Biochemist: How does a helical minibinder grip a patch of β-strands where nonpolar side chains lie among charged ones, bordered by loops? The target is the bacterial medium/long-chain acyl-CoA thioesterase YigI.

Its sequence is: MNEARIRESFARQAFMGTIGASLGRIAPGAVDITLPVQGALLQQNGFVHAGATASIADSACGYAAMTLMPEGADVLSVEFKVNLLTPAVGTTLVARAQVIRSGRTISVCRATVFAVDAHGGEKPVLEMQGTMMTVPLP

The 92-residue starting binder is: SEEEAVRRMLDDMEEFLAVARAAFAAGEGANSETRDRLRRVIAAARELSDPIFRRAMLYFLERLEESLREGGDEDDLEDAAILVQALKDALQ

Structural biologist: The structures and binding effects we discuss are all inferred by computation, not measured.

Biochemist: Take Asp75→Gln with Ile82→Gln, in binder helix 4. Asp75 grazes target Arg101, and Ile82 rests on target Arg101, Ile106 and Val108. Might this mutant bind more poorly?

Structural biologist: Yes, much poorer binding is expected, and no reliable bound arrangement emerges. A polar amide may be a poor substitute for isoleucine on that nonpolar patch, but either mutation could contribute.

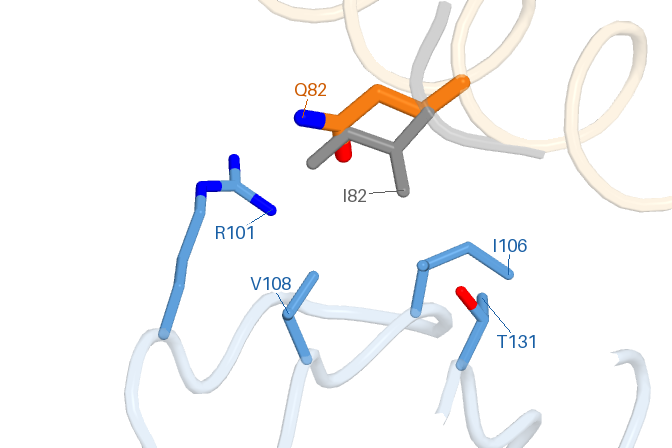
Binder Ile82→Gln, with the old side chain gray, the new one orange, and target Arg101, Ile106, Val108 and Thr131 blue. Only one of the repeated predictions is pictured each time, with dashes for its possible hydrogen bonds; some don't hold up in repeat predictions, and the text doesn't count them.

Biochemist: In binder helix 3, Tyr59 lies against target Thr134, Val135 and Pro136. Does the Tyr59→Asn mutant hold on more tightly?

Structural biologist: Seemingly not; its predicted grip stays similar, so we keep the starting design. Of those partners, Asn59 retains only Pro136. New contacts may compensate: binder Ala56 and Met57 meet target Met133, and binder Asp73 pairs with target Arg104.

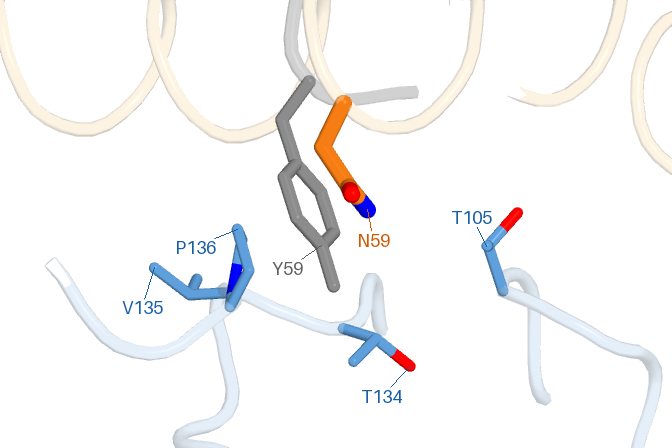
Binder Tyr59→Asn beside target Thr105, Thr134, Val135 and Pro136.

Biochemist: In helix 4, binder Glu78 forms a salt bridge with target Arg101, and binder Ala86 sits against target Glu79 and Thr131. Is Glu78→His with Ala86→Ile bad news for binding?

Structural biologist: Yes, predicted binding suffers badly, with no convincing placement on the target. The cause could be the loss of the negative charge, crowding by the branched isoleucine, or both.

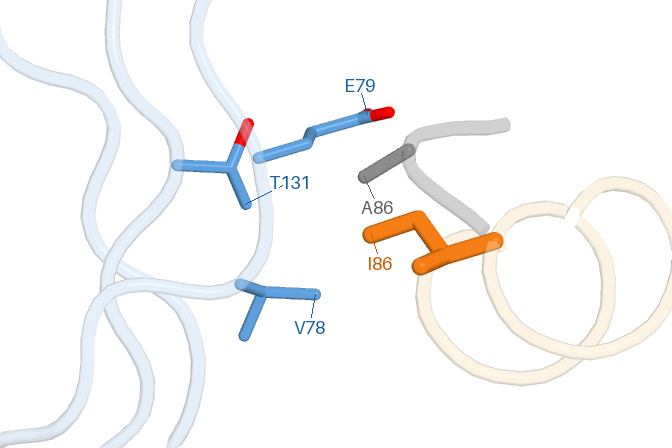
Binder Ala86→Ile beside target Val78, Glu79 and Thr131.

Biochemist: Binder Leu87, in helix 4, touches target Val78. True or false: Leu87→Phe would cost some binding.

Structural biologist: True, binding is predicted to fall. Phe87 still meets target Val78, so the contacts don't explain the loss. Perhaps the rigid ring fits less comfortably than leucine.

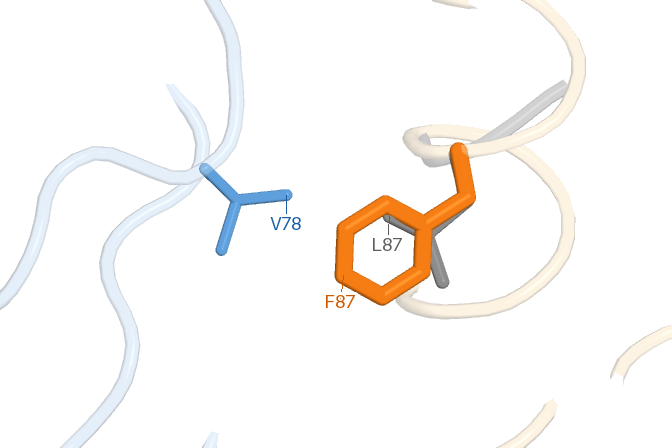
Binder Leu87→Phe beside target Val78.

Biochemist: Binder Tyr59 lies along target Thr134 to Pro136, while Leu83, in helix 4, nestles among target Val78, Ile106 and Met133. Should I worry that Tyr59→Glu with Leu83→Ile might wreck binding?

Structural biologist: Yes, binding is predicted to worsen sharply, leaving no trustworthy complex to inspect. One mutation adds charge and the other moves a branch closer to the backbone; this pair cannot separate their effects.

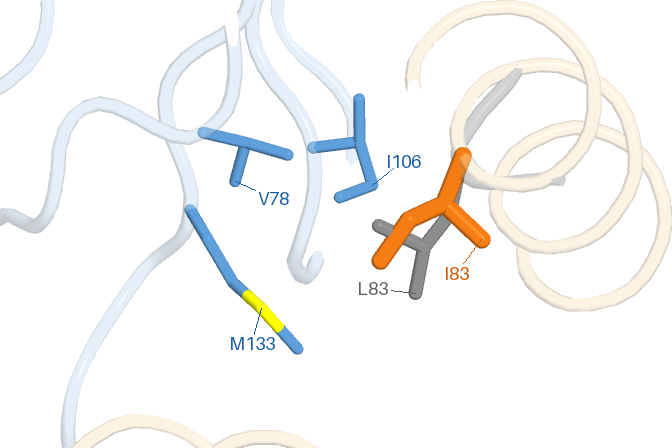
Binder Leu83→Ile beside target Val78, Ile106 and Met133.

Biochemist: Might Tyr59→Glu alone, replacing the ring along that same target stretch, be expected to bind more poorly?

Structural biologist: No; predicted binding is similar, and the mutation is not kept. Glu59 retains target Pro136, and binder Arg55 gains contacts with target Pro136 and Pro138, though some packing elsewhere is lost. That implicates Leu83→Ile in the previous loss, at least alongside Glu59, and suggests that shape matters at binder position 83.

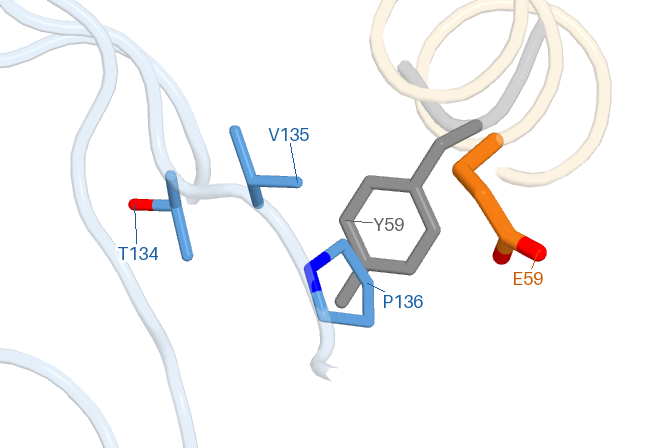
Binder Tyr59→Glu beside target Thr134, Val135 and Pro136.

Biochemist: Binder Ala56, in helix 3, brushes target Leu76, Met133 and Val135. Binder Asp79, in helix 4, forms a salt bridge with target Arg101, touches target Gly103 and Ile106, and hydrogen-bonds to the target backbone at Arg104 and Thr105. Does Ala56→Ile with Asp79→Tyr tighten the hold?

Structural biologist: Seemingly not; the modelled grip loosens greatly, and the binder's position becomes uncertain. Tyrosine probably cannot replace a compact carboxylate against that loop, although added bulk at binder position 56 may also hurt.

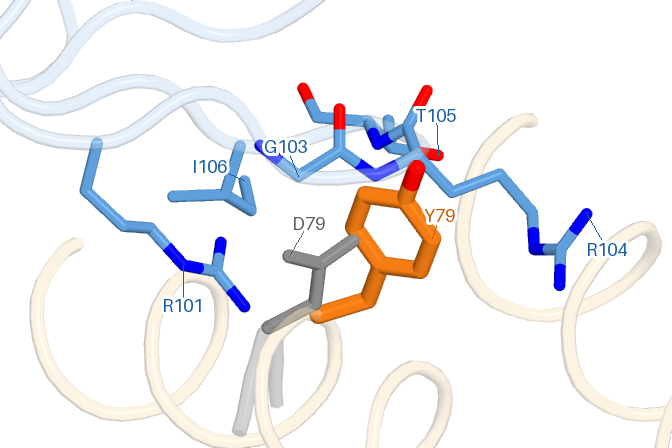
Binder Asp79→Tyr, overlaid on the earlier design's pose, with target Arg101, Gly103, Arg104, Thr105 and Ile106.

Biochemist: Binder Phe24, in helix 1, makes no lasting target contact, while Phe60, in helix 3, leans on target Thr105, Ile106 and Met133. Is Phe24→Tyr with Phe60→Ser bad news?

Structural biologist: No, good news: predicted binding rises greatly, and this becomes the best design so far. Ser60 hydrogen-bonds to target Thr105. Binder Arg55 now bonds to the backbone of target Pro136 and lies against that proline and Pro138, although binder Tyr59 loses target Val135 and binder Leu83 loses target Val78. A small hydroxyl side chain may let helix 3 settle better, but Tyr24 could contribute indirectly.

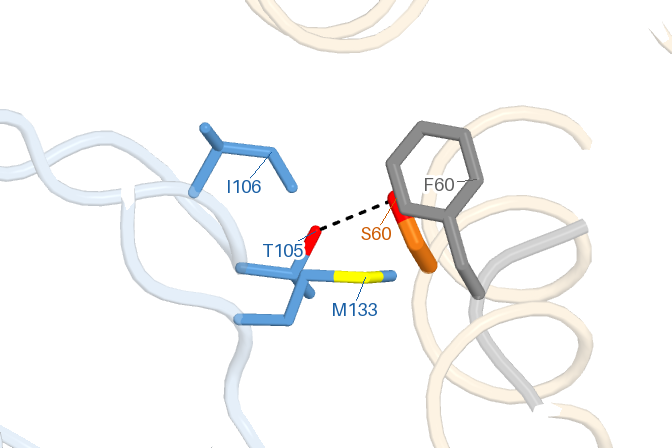
Binder Phe60→Ser beside target Thr105, Ile106 and Met133.

Biochemist: With both mutations carried forward, binder Ala86 touches target Val78, Glu79 and Thr131. True or false: Ala86→Ile alone would cost binding.

Structural biologist: True, a large loss is predicted. Ile86 keeps only target Val78. Binder Ile52 gains target Leu76, but binder Arg55, Ile82 and Leu83 all lose packing. The larger side chain probably props helix 4 away from the strands.

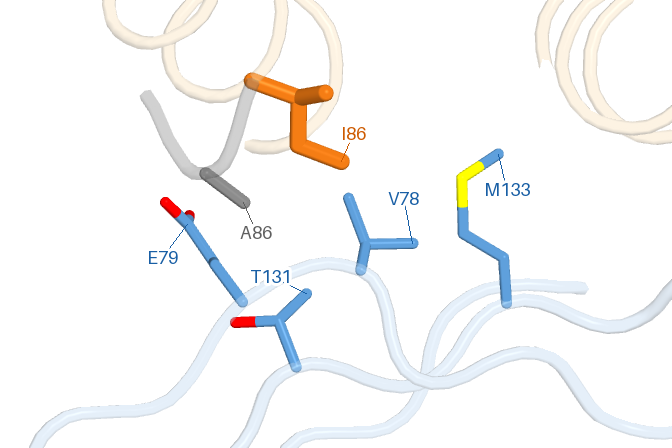
Binder Ala86→Ile beside target Val78, Glu79, Thr131 and Met133.

Biochemist: Binder Asp79 holds target Arg101 and the neighboring loop, while Ala90, also in helix 4, skims target Val78 and Glu79. I'm worried Asp79→Asn with Ala90→Met might wreck binding. Should I be?

Structural biologist: Yes, binding is predicted to be far worse, with no dependable docking. Asparagine keeps aspartate's size but lacks its charge, which suggests the salt bridge matters. Crowding by methionine is another possibility.

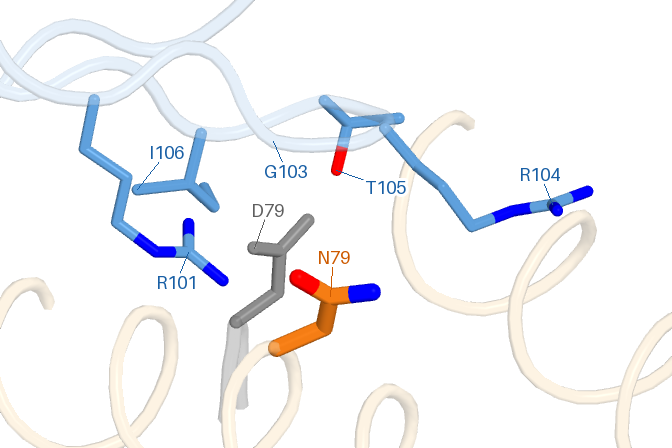
Binder Asp79→Asn, overlaid on the earlier design's pose, with target Arg101, Gly103, Arg104, Thr105 and Ile106.

Biochemist: Binder Arg55, in helix 3, has that backbone hydrogen bond to target Pro136 and rests on target Pro136 and Pro138. Might the Arg55→Leu mutant bind more poorly?

Structural biologist: Yes, far poorer binding is expected. Leu55 still touches target Pro136, but the hydrogen bond and the Pro138 contact vanish, and binder Arg63 comes near the similarly charged target Arg104. Arginine's reach and hydrogen-bond donors seem to be what leucine lacks.

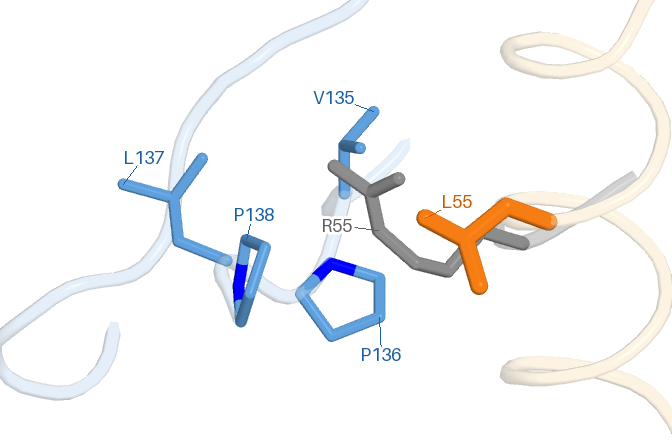
Binder Arg55→Leu beside target Val135, Pro136, Leu137 and Pro138.

Biochemist: Binder Ser60 hydrogen-bonds to target Thr105, and binder Asp75 only just reaches target Arg101. Does the mutant with Ser60→Phe and Asp75→Glu hold on more tightly?

Structural biologist: Seemingly not; its computed grip loosens. Phe60 trades the hydrogen bond for contact with target Ile106, while Glu75 merely skirts target Arg101 through Arg104. Losing the serine is a plausible cause, though the two mutations aren't separated.

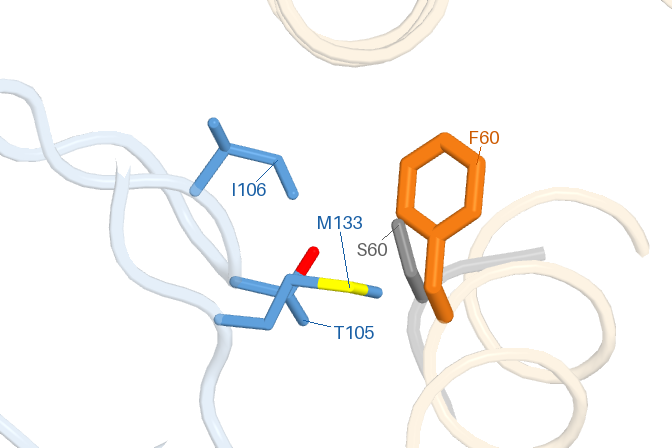
Binder Ser60→Phe beside target Thr105, Ile106 and Met133.

Biochemist: Return to binder Ala86, against target Val78, Glu79 and Thr131. True or false: Ala86→Glu would sacrifice binding.

Structural biologist: True, much of the predicted binding is lost, and no clear binding mode remains. Target Glu79 may repel the new carboxylate. Since uncharged isoleucine also fares badly here, limited room is the likely common explanation.

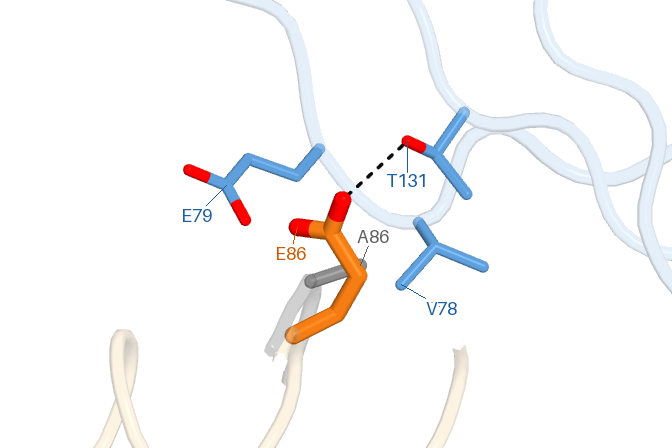
Binder Ala86→Glu beside target Val78, Glu79 and Thr131.

Biochemist: Ser60→Tyr replaces the binder serine bonded to target Thr105 with another hydroxyl-bearing residue. Should I worry about binding?

Structural biologist: Yes, it is predicted to worsen greatly. Tyr60 presses against target Thr105 and Met133 without the hydrogen bond, and binder Arg55 loses its packing with target Pro136, even as binder Glu78 pairs with target Arg101. This single mutation supports the idea that a small polar residue suits the position better than a ring.

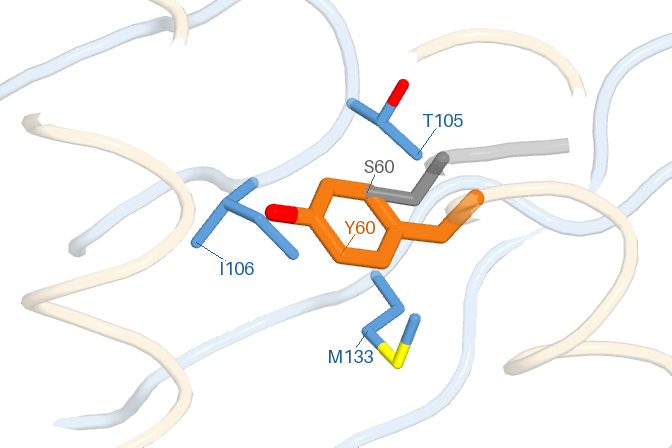
Binder Ser60→Tyr beside target Thr105, Ile106 and Met133.

Biochemist: Binder Arg55 engages target Pro136 and Pro138, and binder Leu87 covers target Val78. Might Arg55→Ile with Leu87→Ala bind more poorly?

Structural biologist: Yes, much weaker binding is expected, without a credible bound structure. Isoleucine cannot donate arginine's hydrogen bond, and alanine offers little nonpolar surface, so both helices may lose their footing.

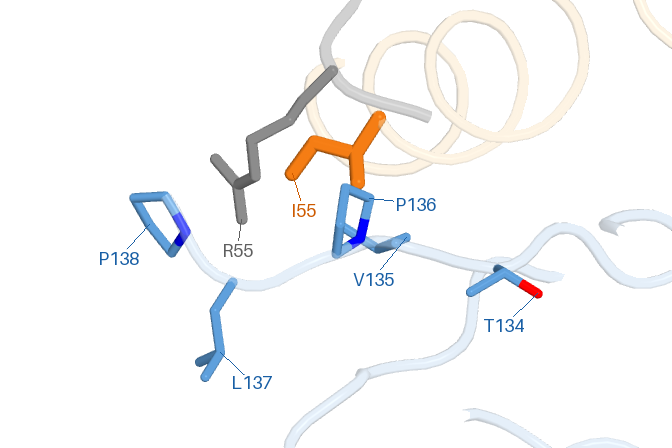
Binder Arg55→Ile, overlaid on the earlier design's pose, with target Thr134 through Pro138.

Biochemist: Binder Glu66, in helix 3, has no consistent partner on the target. Does Glu66→Tyr give a tighter hold?

Structural biologist: Seemingly not; the predicted grip stays similar, and Glu66 is kept. Tyr66 finds no steady partner either, which probably explains the indifference. Changes elsewhere are mixed: target Arg104 gains a salt bridge with binder Asp73, but also sits near the positive binder Arg63.

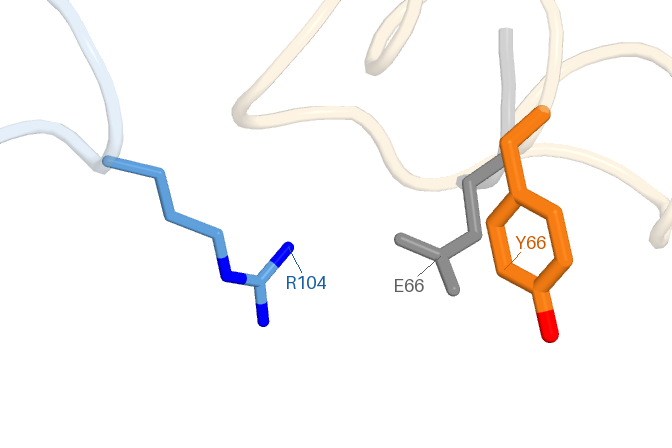
Binder Glu66→Tyr with target Arg104.

Biochemist: Binder Arg63, also in helix 3, rests against target Thr105. Is Arg63→Leu bad news for binding?

Structural biologist: No, good news: predicted binding rises, making this the best design so far. Leu63 only brushes target Arg104 and Thr105, but binder Asp79 gains hydrogen bonds to target Thr105 and the backbone of target Ile106. Removing a positive charge near target Arg104 may let that loop settle around the aspartate.

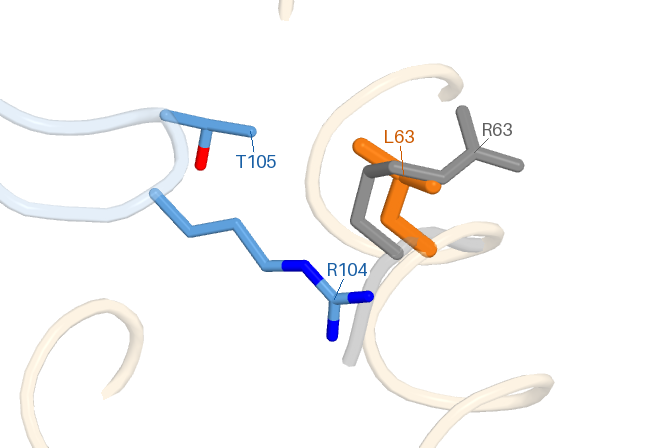
Binder Arg63→Leu beside target Arg104 and Thr105.

Biochemist: Which design is best overall?

Structural biologist: The one carrying Phe24→Tyr, Phe60→Ser and Arg63→Leu. It is predicted to bind far better than the start, with a confidently modelled interface.

Its sequence is: SEEEAVRRMLDDMEEFLAVARAAYAAGEGANSETRDRLRRVIAAARELSDPIFRRAMLYSLELLEESLREGGDEDDLEDAAILVQALKDALQ

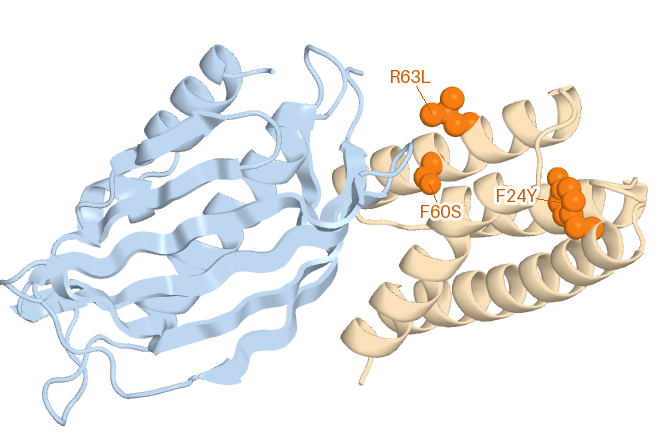
The whole final complex, with the target pale blue, the binder pale orange, and side chains that differ from the start as orange spheres.

Biochemist: So what does this target want from a binder?

Structural biologist: The predictions favor a nonpolar center with polar anchors at the loops. On helix 4, binder Ile82, Leu83 and Leu87 together cover target Ile106, Met133 and Val78, with a small alanine at position 86. On helix 3, binder Phe53, Ala56 and Met57 gather around target Met133.

The favored anchors are binder Asp79, whose carboxylate engages target Arg101 and the adjoining loop backbone; binder Arg55, reaching the backbone of target Pro136; and a small hydroxyl side chain at binder position 60 for target Thr105. Near target Arg104, uncharged leucine is preferred to arginine at binder position 63, while positions 59 and 66 tolerate the replacements tried.

On the binder, the predictions argue against bulk at 86, rings at 60 or 87, and aliphatic replacements for Arg55. They also suggest leaving Asp79, Ile82 and Leu83 alone, though that evidence comes from paired mutations.